# Exploring a minibinder against a Nostoc hydrolase

The target is a hydrolase from an unclassified Nostoc.

Target sequence: MSAPSVGSIFFDIGDTLATASITSGGTRLVLTVLPGVLSVLTKLRDNSIPLGIISNTPDNFTQAMMERSLSDAGLFDFFSPELLIYSSEVGLRKDSVMIFCFAADRAGFPHERNKCLFVGEKSTERHFAKVADFKFFENPNDVLTWIMAREG

Starting binder sequence: SVTKEDIEEVIELLKRALKEKELSEEEREIVERAIEGLEEAIEKILYGVSALYTERYKRGDEEHELLVMFLKKKDGKYRVYIYERELDKLLQFD

Co-folded model of the target and the binder:
Amino acid sequence: MSAPSVGSIFFDIGDTLATASITSGGTRLVLTVLPGVLSVLTKLRDNSIPLGIISNTPDNFTQAMMERSLSDAGLFDFFSPELLIYSSEVGLRKDSVMIFCFAADRAGFPHERNKCLFVGEKSTERHFAKVADFKFFENPNDVLTWIMAREG
Amino acid sequence: SVTKEDIEEVIELLKRALKEKELSEEEREIVERAIEGLEEAIEKILYGVSALYTERYKRGDEEHELLVMFLKKKDGKYRVYIYERELDKLLQFD
Repeated sequence: MSAPSVGSIFFDIGDTLATASITSGGTRLVLTVLPGVLSVLTKLRDNSIPLGIISNTPDNFTQAMMERSLSDAGLFDFFSPELLIYSSEVGLRKDSVMIFCFAADRAGFPHERNKCLFVGEKSTERHFAKVADFKFFENPNDVLTWIMAREG
Repeated sequence: SVTKEDIEEVIELLKRALKEKELSEEEREIVERAIEGLEEAIEKILYGVSALYTERYKRGDEEHELLVMFLKKKDGKYRVYIYERELDKLLQFD
């Protein structure tokens, strides 16, 4: 069989890419990147795989606020800006299949959602990602291992 | 913003799918209920409407939730997603 066809990989932020805290009266998100995450993202980027985010964000958080937080943590430049999906901006949360359908549509795979991967820890995320035909992984190393193993 | 005419276009897309696509009995019921919900929404609401519609309804003795999302494609036409939460069933139409 040929190498797996992967269109895009979407990540959760909290406890997947970084630990998160909100400071400054609820207006600043501080991200502390988890061990090994930058190495995984670098290797995925080196394989020319478009990377995105699907995150439930506080209702008052704008795209600009999220970009600042990601930039401060050294994460922003790994991701395609059009694939940064925040619940506060799109009005969809990971409590239904719809945010995953939205993400695949924006990534260009509305009829091939199985080319989209999601990395997250929560069982509801696993459920809805799978209903949307995404492949699901529990942490960044698992998705990298899966991709590299397919190349043998 | 979504207009009455936009919703009517989506209703016609779904009616066409009922005639032209091979749908299971369960899938046909989901689509028919989505059409009914959209028709009711037109009757009750003037627009600025969001791209996501949610309706709760009864199926037998259970309350069910239906979600309809429509996204505008580059050619100006819609792609429609319908999710019935209790049946865990997702449908998609262009």

All structures and binding changes here are computed predictions, not laboratory measurements.

## 1. Val49→Gly

The binder's Val49 sits in a loop and has no lasting contact with the target. Does the Val49→Gly variant gain or lose affinity against the reference, the best design so far?

Prediction: It gains affinity and becomes the reference. Gly49 makes no steady contact either, so any benefit is probably indirect, perhaps through greater backbone freedom.

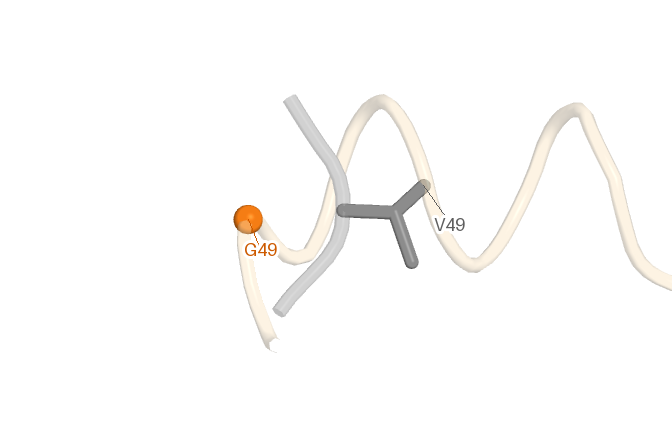
Val49→Gly, with no target residue near enough to draw; close-ups show old side chains in gray, new ones in orange and target residues in blue. Each close-up shows one of several predicted models, with close polar atoms joined by dashes; the discussion ignores those that don't recur across predictions.

## 2. Arg33→His + Gly49→Pro

Neither Arg33, in the binder's second helix, nor Gly49 holds on to the target. Does binding get worse or better with Arg33→His + Gly49→Pro?

Prediction: Worse, most likely, so the reference stays. Neither new residue engages the target. Proline may restrict the loop, but its effect cannot be separated from the histidine's.

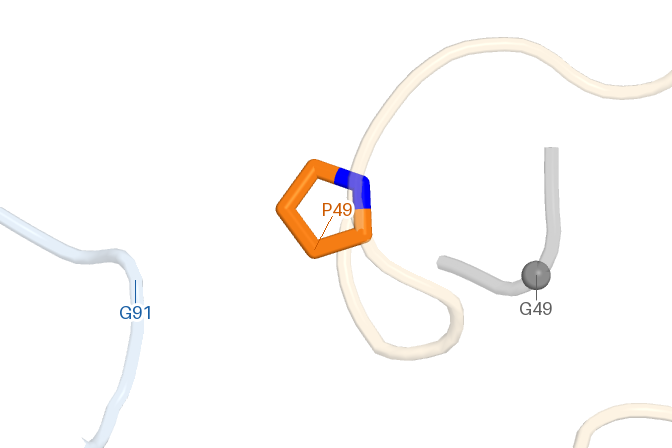
Gly49→Pro beside target Gly91, with the old binder overlaid on the new pose.

## 3. Leu67→Ile

Leu67, on the binder's second strand, rests against target Met98. Would swapping the reference for the Leu67→Ile variant improve binding?

Prediction: No, it is a setback and is dropped. Ile67 still meets Met98, and binder Leu52 picks up a contact with target Leu92, so the contacts do not explain the decline.

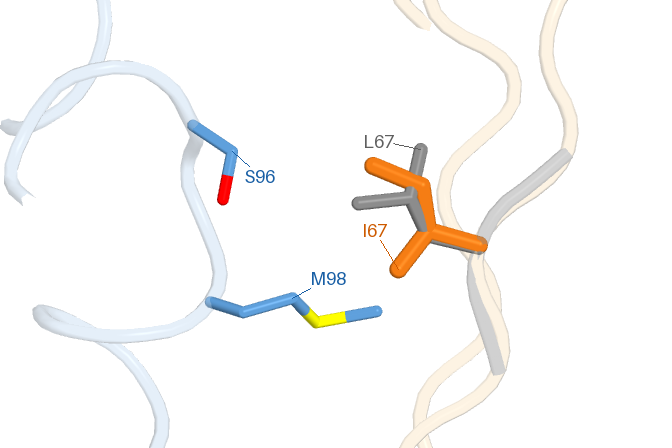
Leu67→Ile with target Ser96 and Met98.

## 4. Leu71→Trp

Farther along that strand, Leu71 lies against the target's Phe102 and Asp105. Say we engineer Leu71→Trp into the binder: gain, loss or no real change in binding?

Prediction: A large loss, and leucine stays. Trp71 keeps both partners and adds a hydrogen bond to Asp105, but binder Met69 loses touch with target Cys101. The bulky ring may disturb the neighboring packing.

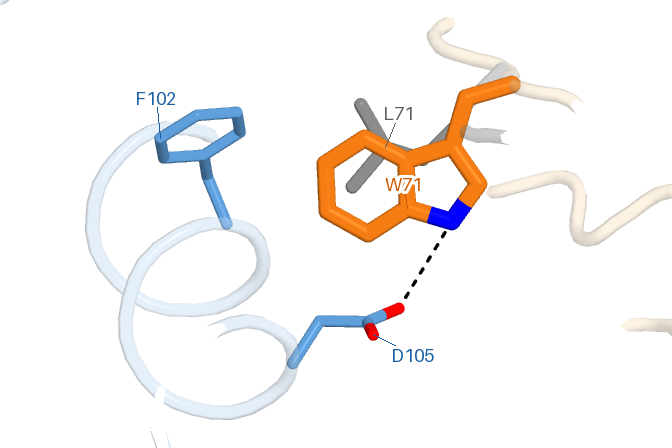
Leu71→Trp with target Phe102 and Asp105.

## 5. Met69→Val + Leu90→Met

The binder's Met69, on strand two, spans target Leu92, Met98, Cys101 and Phe102. Its Leu90, on strand four, covers target Val97 and Cys101. Is the Met69→Val + Leu90→Met variant a stronger binder than the reference?

Prediction: No, much weaker, and it is set aside. Met90 keeps leucine's partners, but Val69 reaches only Leu92 and Met98. Binder Tyr83 also leaves target Phe128, though a few contacts form elsewhere. Valine's short reach is a plausible cause, but neither replacement is tested alone.

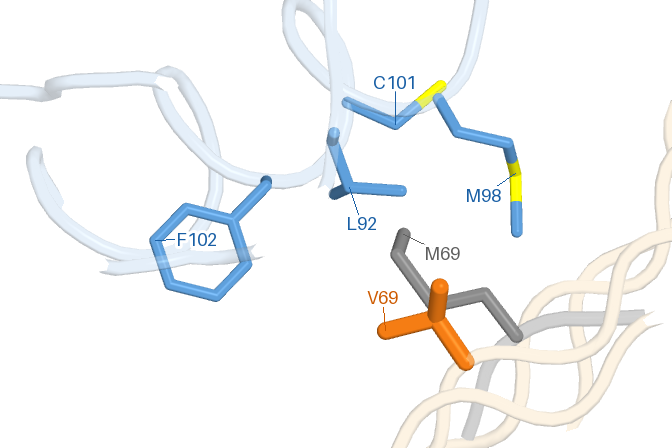
Met69→Val with target Leu92, Met98, Cys101 and Phe102.

## 6. Arg79→Glu

Arg79, on the binder's third strand, lies against target Asp105 and Pro110 and forms a salt bridge with the aspartate. Does the Arg79→Glu variant gain or lose affinity?

Prediction: It loses affinity, so arginine stays. Glu79 keeps Pro110 and hydrogen-bonds to target His111, while binder Lys73 takes over the salt bridge. Binder Tyr81 and Gln92 lose their hydrogen bonds to Asp105 and His111, respectively. A negative charge near Asp105 probably unsettles this polar network.

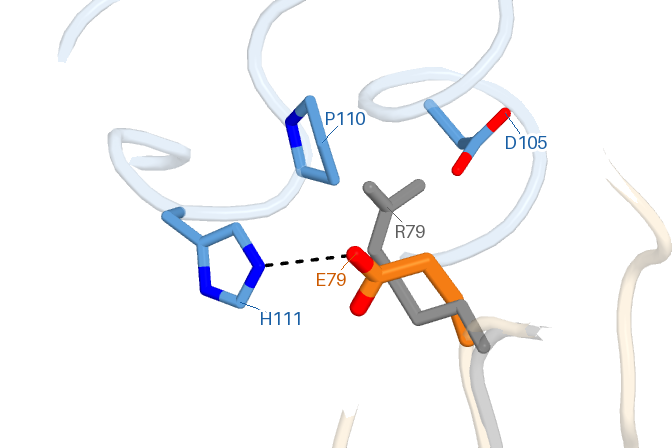
Arg79→Glu with target Asp105, Pro110 and His111.

## 7. Asp88→Leu

Asp88, on the binder's fourth strand, hydrogen-bonds to target His127. Can you tell whether binding gets worse or better with Asp88→Leu?

Prediction: Far worse, most likely, and the variant is discarded. Its placement on the target is too uncertain for contacts to be read. Leucine's side chain cannot hydrogen-bond, which suggests that the link to His127 helps position the binder.

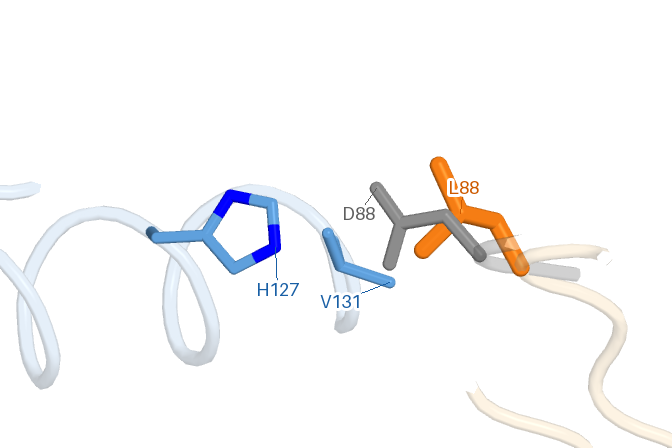
Asp88→Leu with target His127 and Val131.

## 8. Ala51→Tyr

Ala51, in a binder loop, makes no persistent contact with the target. Would trading the reference for the Ala51→Tyr variant improve binding?

Prediction: Yes, an improvement, and this is the new reference. Tyr51 settles against target Phe102 and hydrogen-bonds to the backbone of target Val90. The larger side chain appears to extend the interface to a surface that alanine cannot reach.

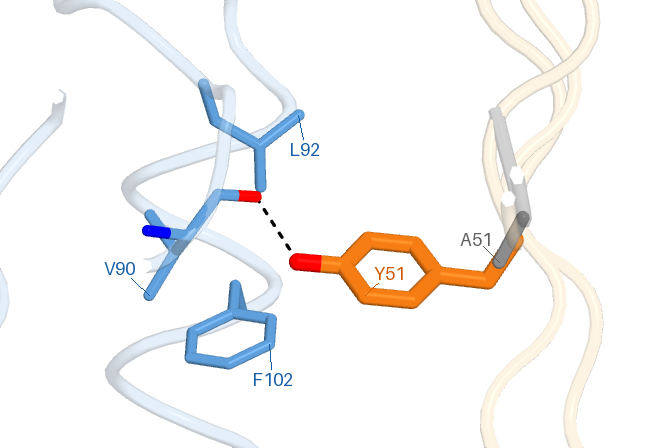
Ala51→Tyr with target Val90, Leu92 and Phe102.

## 9. Ile45→Gly + Leu67→Glu

The binder's loop residue Ile45 has no regular partner on the target, while Leu67 touches target Met98. Say we introduce Ile45→Gly + Leu67→Glu: gain, loss or no real change in binding?

Prediction: A gain, and both replacements join the reference. Gly45 makes no steady contact, and Glu67 trades the packing on Met98 for a hydrogen bond to target Ser96. A polar group may suit this spot, although the glycine could also be responsible.

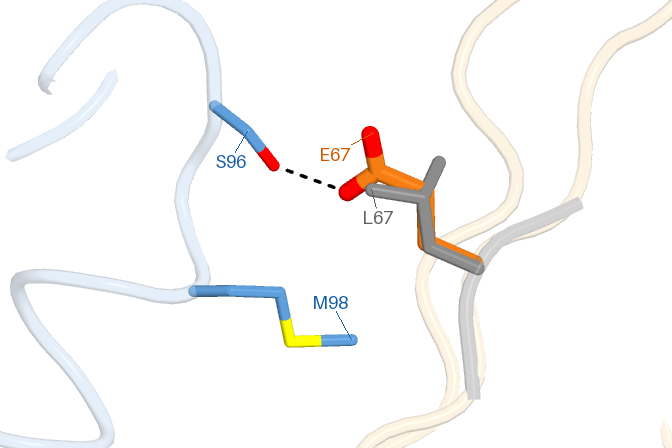
Leu67→Glu with target Ser96 and Met98.

## 10. Tyr51→Phe + Gln92→Met

The binder's Tyr51 now touches target Leu92 as well as Phe102, and bonds to the Val90 backbone. Its Gln92, on strand four, hydrogen-bonds to target His111, Arg113 and the Pro110 backbone. Does the Tyr51→Phe + Gln92→Met variant bind more strongly than the reference?

Prediction: No, it is about equivalent, and the reference stands. Phe51 keeps the ring's packing, and Met92 lies against Pro110 and His111. The hydrogen bonds at both positions vanish, so they may be dispensable, or the new packing may compensate.

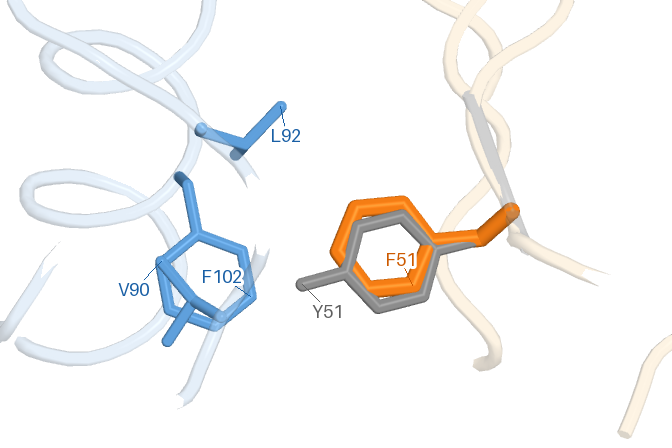
Tyr51→Phe with target Val90, Leu92 and Phe102.

## 11. Glu67→Tyr + Leu71→Lys

Binder Glu67 bonds to target Ser96, and Leu71 sits against target Phe102 and Asp105. Does the Glu67→Tyr + Leu71→Lys variant gain or lose affinity?

Prediction: It loses a great deal, and neither replacement is kept. Tyr67 exchanges the Ser96 bond for contact with Met98. Lys71 forms a salt bridge with Asp105 but abandons Phe102. Binder Arg79 stops packing against Asp105, and binder Arg85 loses its hydrogen bond to the backbone of target Asp95. The new salt bridge seemingly cannot repay these losses, and either replacement could be the cause.

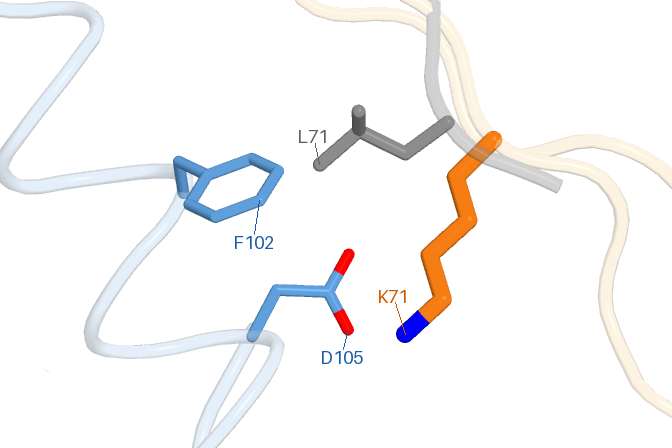
Leu71→Lys with target Phe102 and Asp105.

## 12. Tyr83→Lys

Tyr83, on the binder's third strand, nestles against target Val97 and Phe128. Does binding get worse or better with Tyr83→Lys?

Prediction: Much worse, most likely, so tyrosine remains. Lys83 retains only Val97. Binder Glu67 gains contact with target Met98, but the hydrogen bonds from binder Arg85 to Asp95 and Asp88 to His127 disappear. A flexible, charged chain is probably a poor substitute for a ring on this hydrophobic patch.

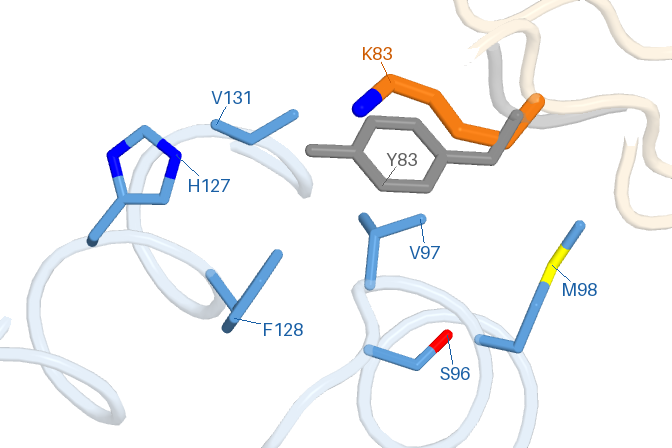
Tyr83→Lys amid target residues including Val97, His127 and Phe128.

## 13. Tyr83→Phe

The reference still has Tyr83 against target Val97 and Phe128. Would switching to the Tyr83→Phe variant improve binding?

Prediction: No, it is a lateral change and is not adopted. Phe83 holds both partners. Taken with the lysine result, this suggests that the ring matters and the hydroxyl adds little.

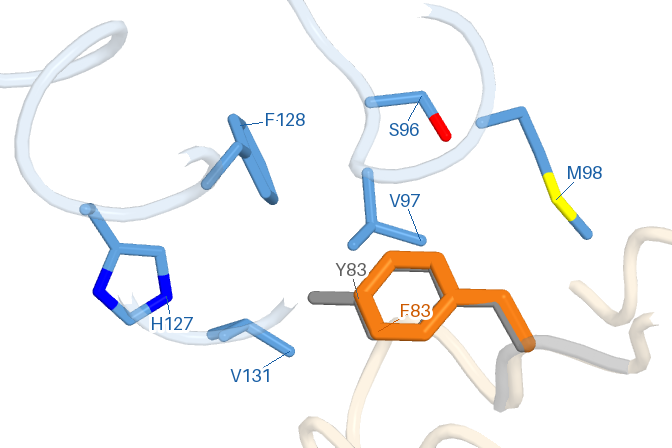
Tyr83→Phe amid target residues including Val97, His127 and Phe128.

## 14. Leu52→Ala

Leu52, on the binder's first strand, leans on target Leu92. Say we make Leu52→Ala: gain, loss or no real change in binding?

Prediction: No real change, and the reference is retained. Ala52 only grazes Leu92. That contact may be expendable because binder Tyr51 and Met69 also cover this residue.

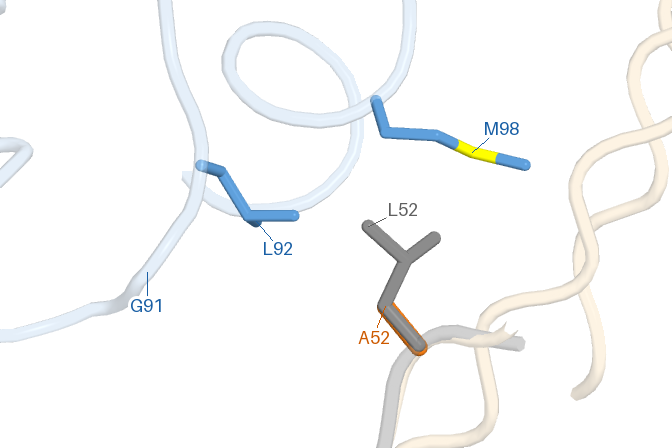
Leu52→Ala with target Gly91, Leu92 and Met98.

## 15. Tyr51→Phe + Leu90→Ile

Binder Tyr51 contacts target Leu92, Phe102 and the Val90 backbone, while binder Leu90 covers target Val97 and Cys101. Is the Tyr51→Phe + Leu90→Ile variant a stronger binder than the reference?

Prediction: No, roughly equivalent, so nothing is carried forward. Phe51 again keeps the packing without the hydrogen bond. Ile90 holds leucine's partners and adds target Met98, which binder Tyr83 now touches too. Both replacements preserve hydrophobic cover, which may be why they are tolerated together.

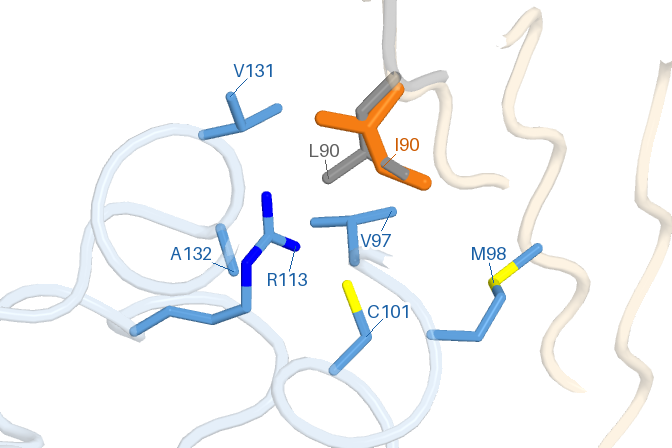
Leu90→Ile amid target residues including Val97, Met98 and Cys101.

## What this target wants

The best design is variant 9, carrying Ile45→Gly + Val49→Gly + Ala51→Tyr + Leu67→Glu. It is predicted to bind far better than the starting design, with a confidently modelled interface.

Final binder sequence: SVTKEDIEEVIELLKRALKEKELSEEEREIVERAIEGLEEAIEKGLYGGSYLYTERYKRGDEEHELEVMFLKKKDGKYRVYIYERELDKLLQFD

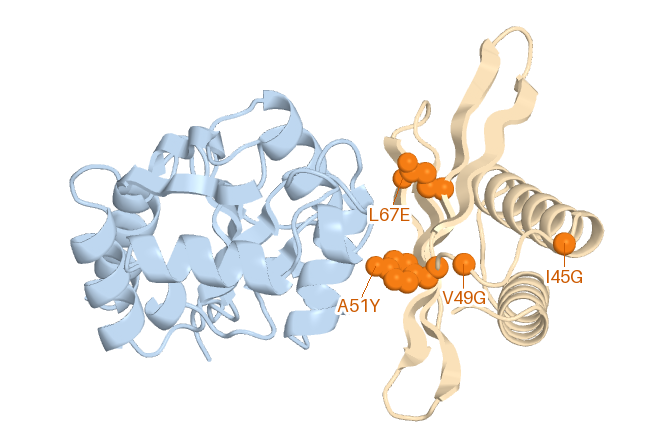
The final complex, with the target in pale blue, the binder in pale orange and side chains that differ from the start as orange spheres.

The predictions favor hydrophobic cover over the target's Leu92, Val97, Met98, Cys101, Phe102 and Phe128. On the binder, that means aromatic rings at 51 and 83, where the hydroxyls appear optional, and leucine at 71. The best design also keeps the long Met69, Leu90 (isoleucine seems tolerable) and Tyr81, which covers Met98 and Cys101 but is never varied.

Around this patch, the predictions favor binder Arg79 opposite target Asp105 and binder Asp88 opposite target His127. Binder Arg85 and Asp94 add untested hydrogen bonds. Glycine is favored at 49, while Glu67 and Gly45 are supported only as a pair. Binder positions 52 and 92 look more forgiving.

The predictions argue against tryptophan at 71, lysine at 83, glutamate at 79, leucine at 88 and isoleucine at 67. Valine at 69, lysine at 71 and proline at 49 are suspect, though each appears only alongside another replacement. A new hydrogen bond or salt bridge is no assurance of better predicted binding when neighboring contacts are lost.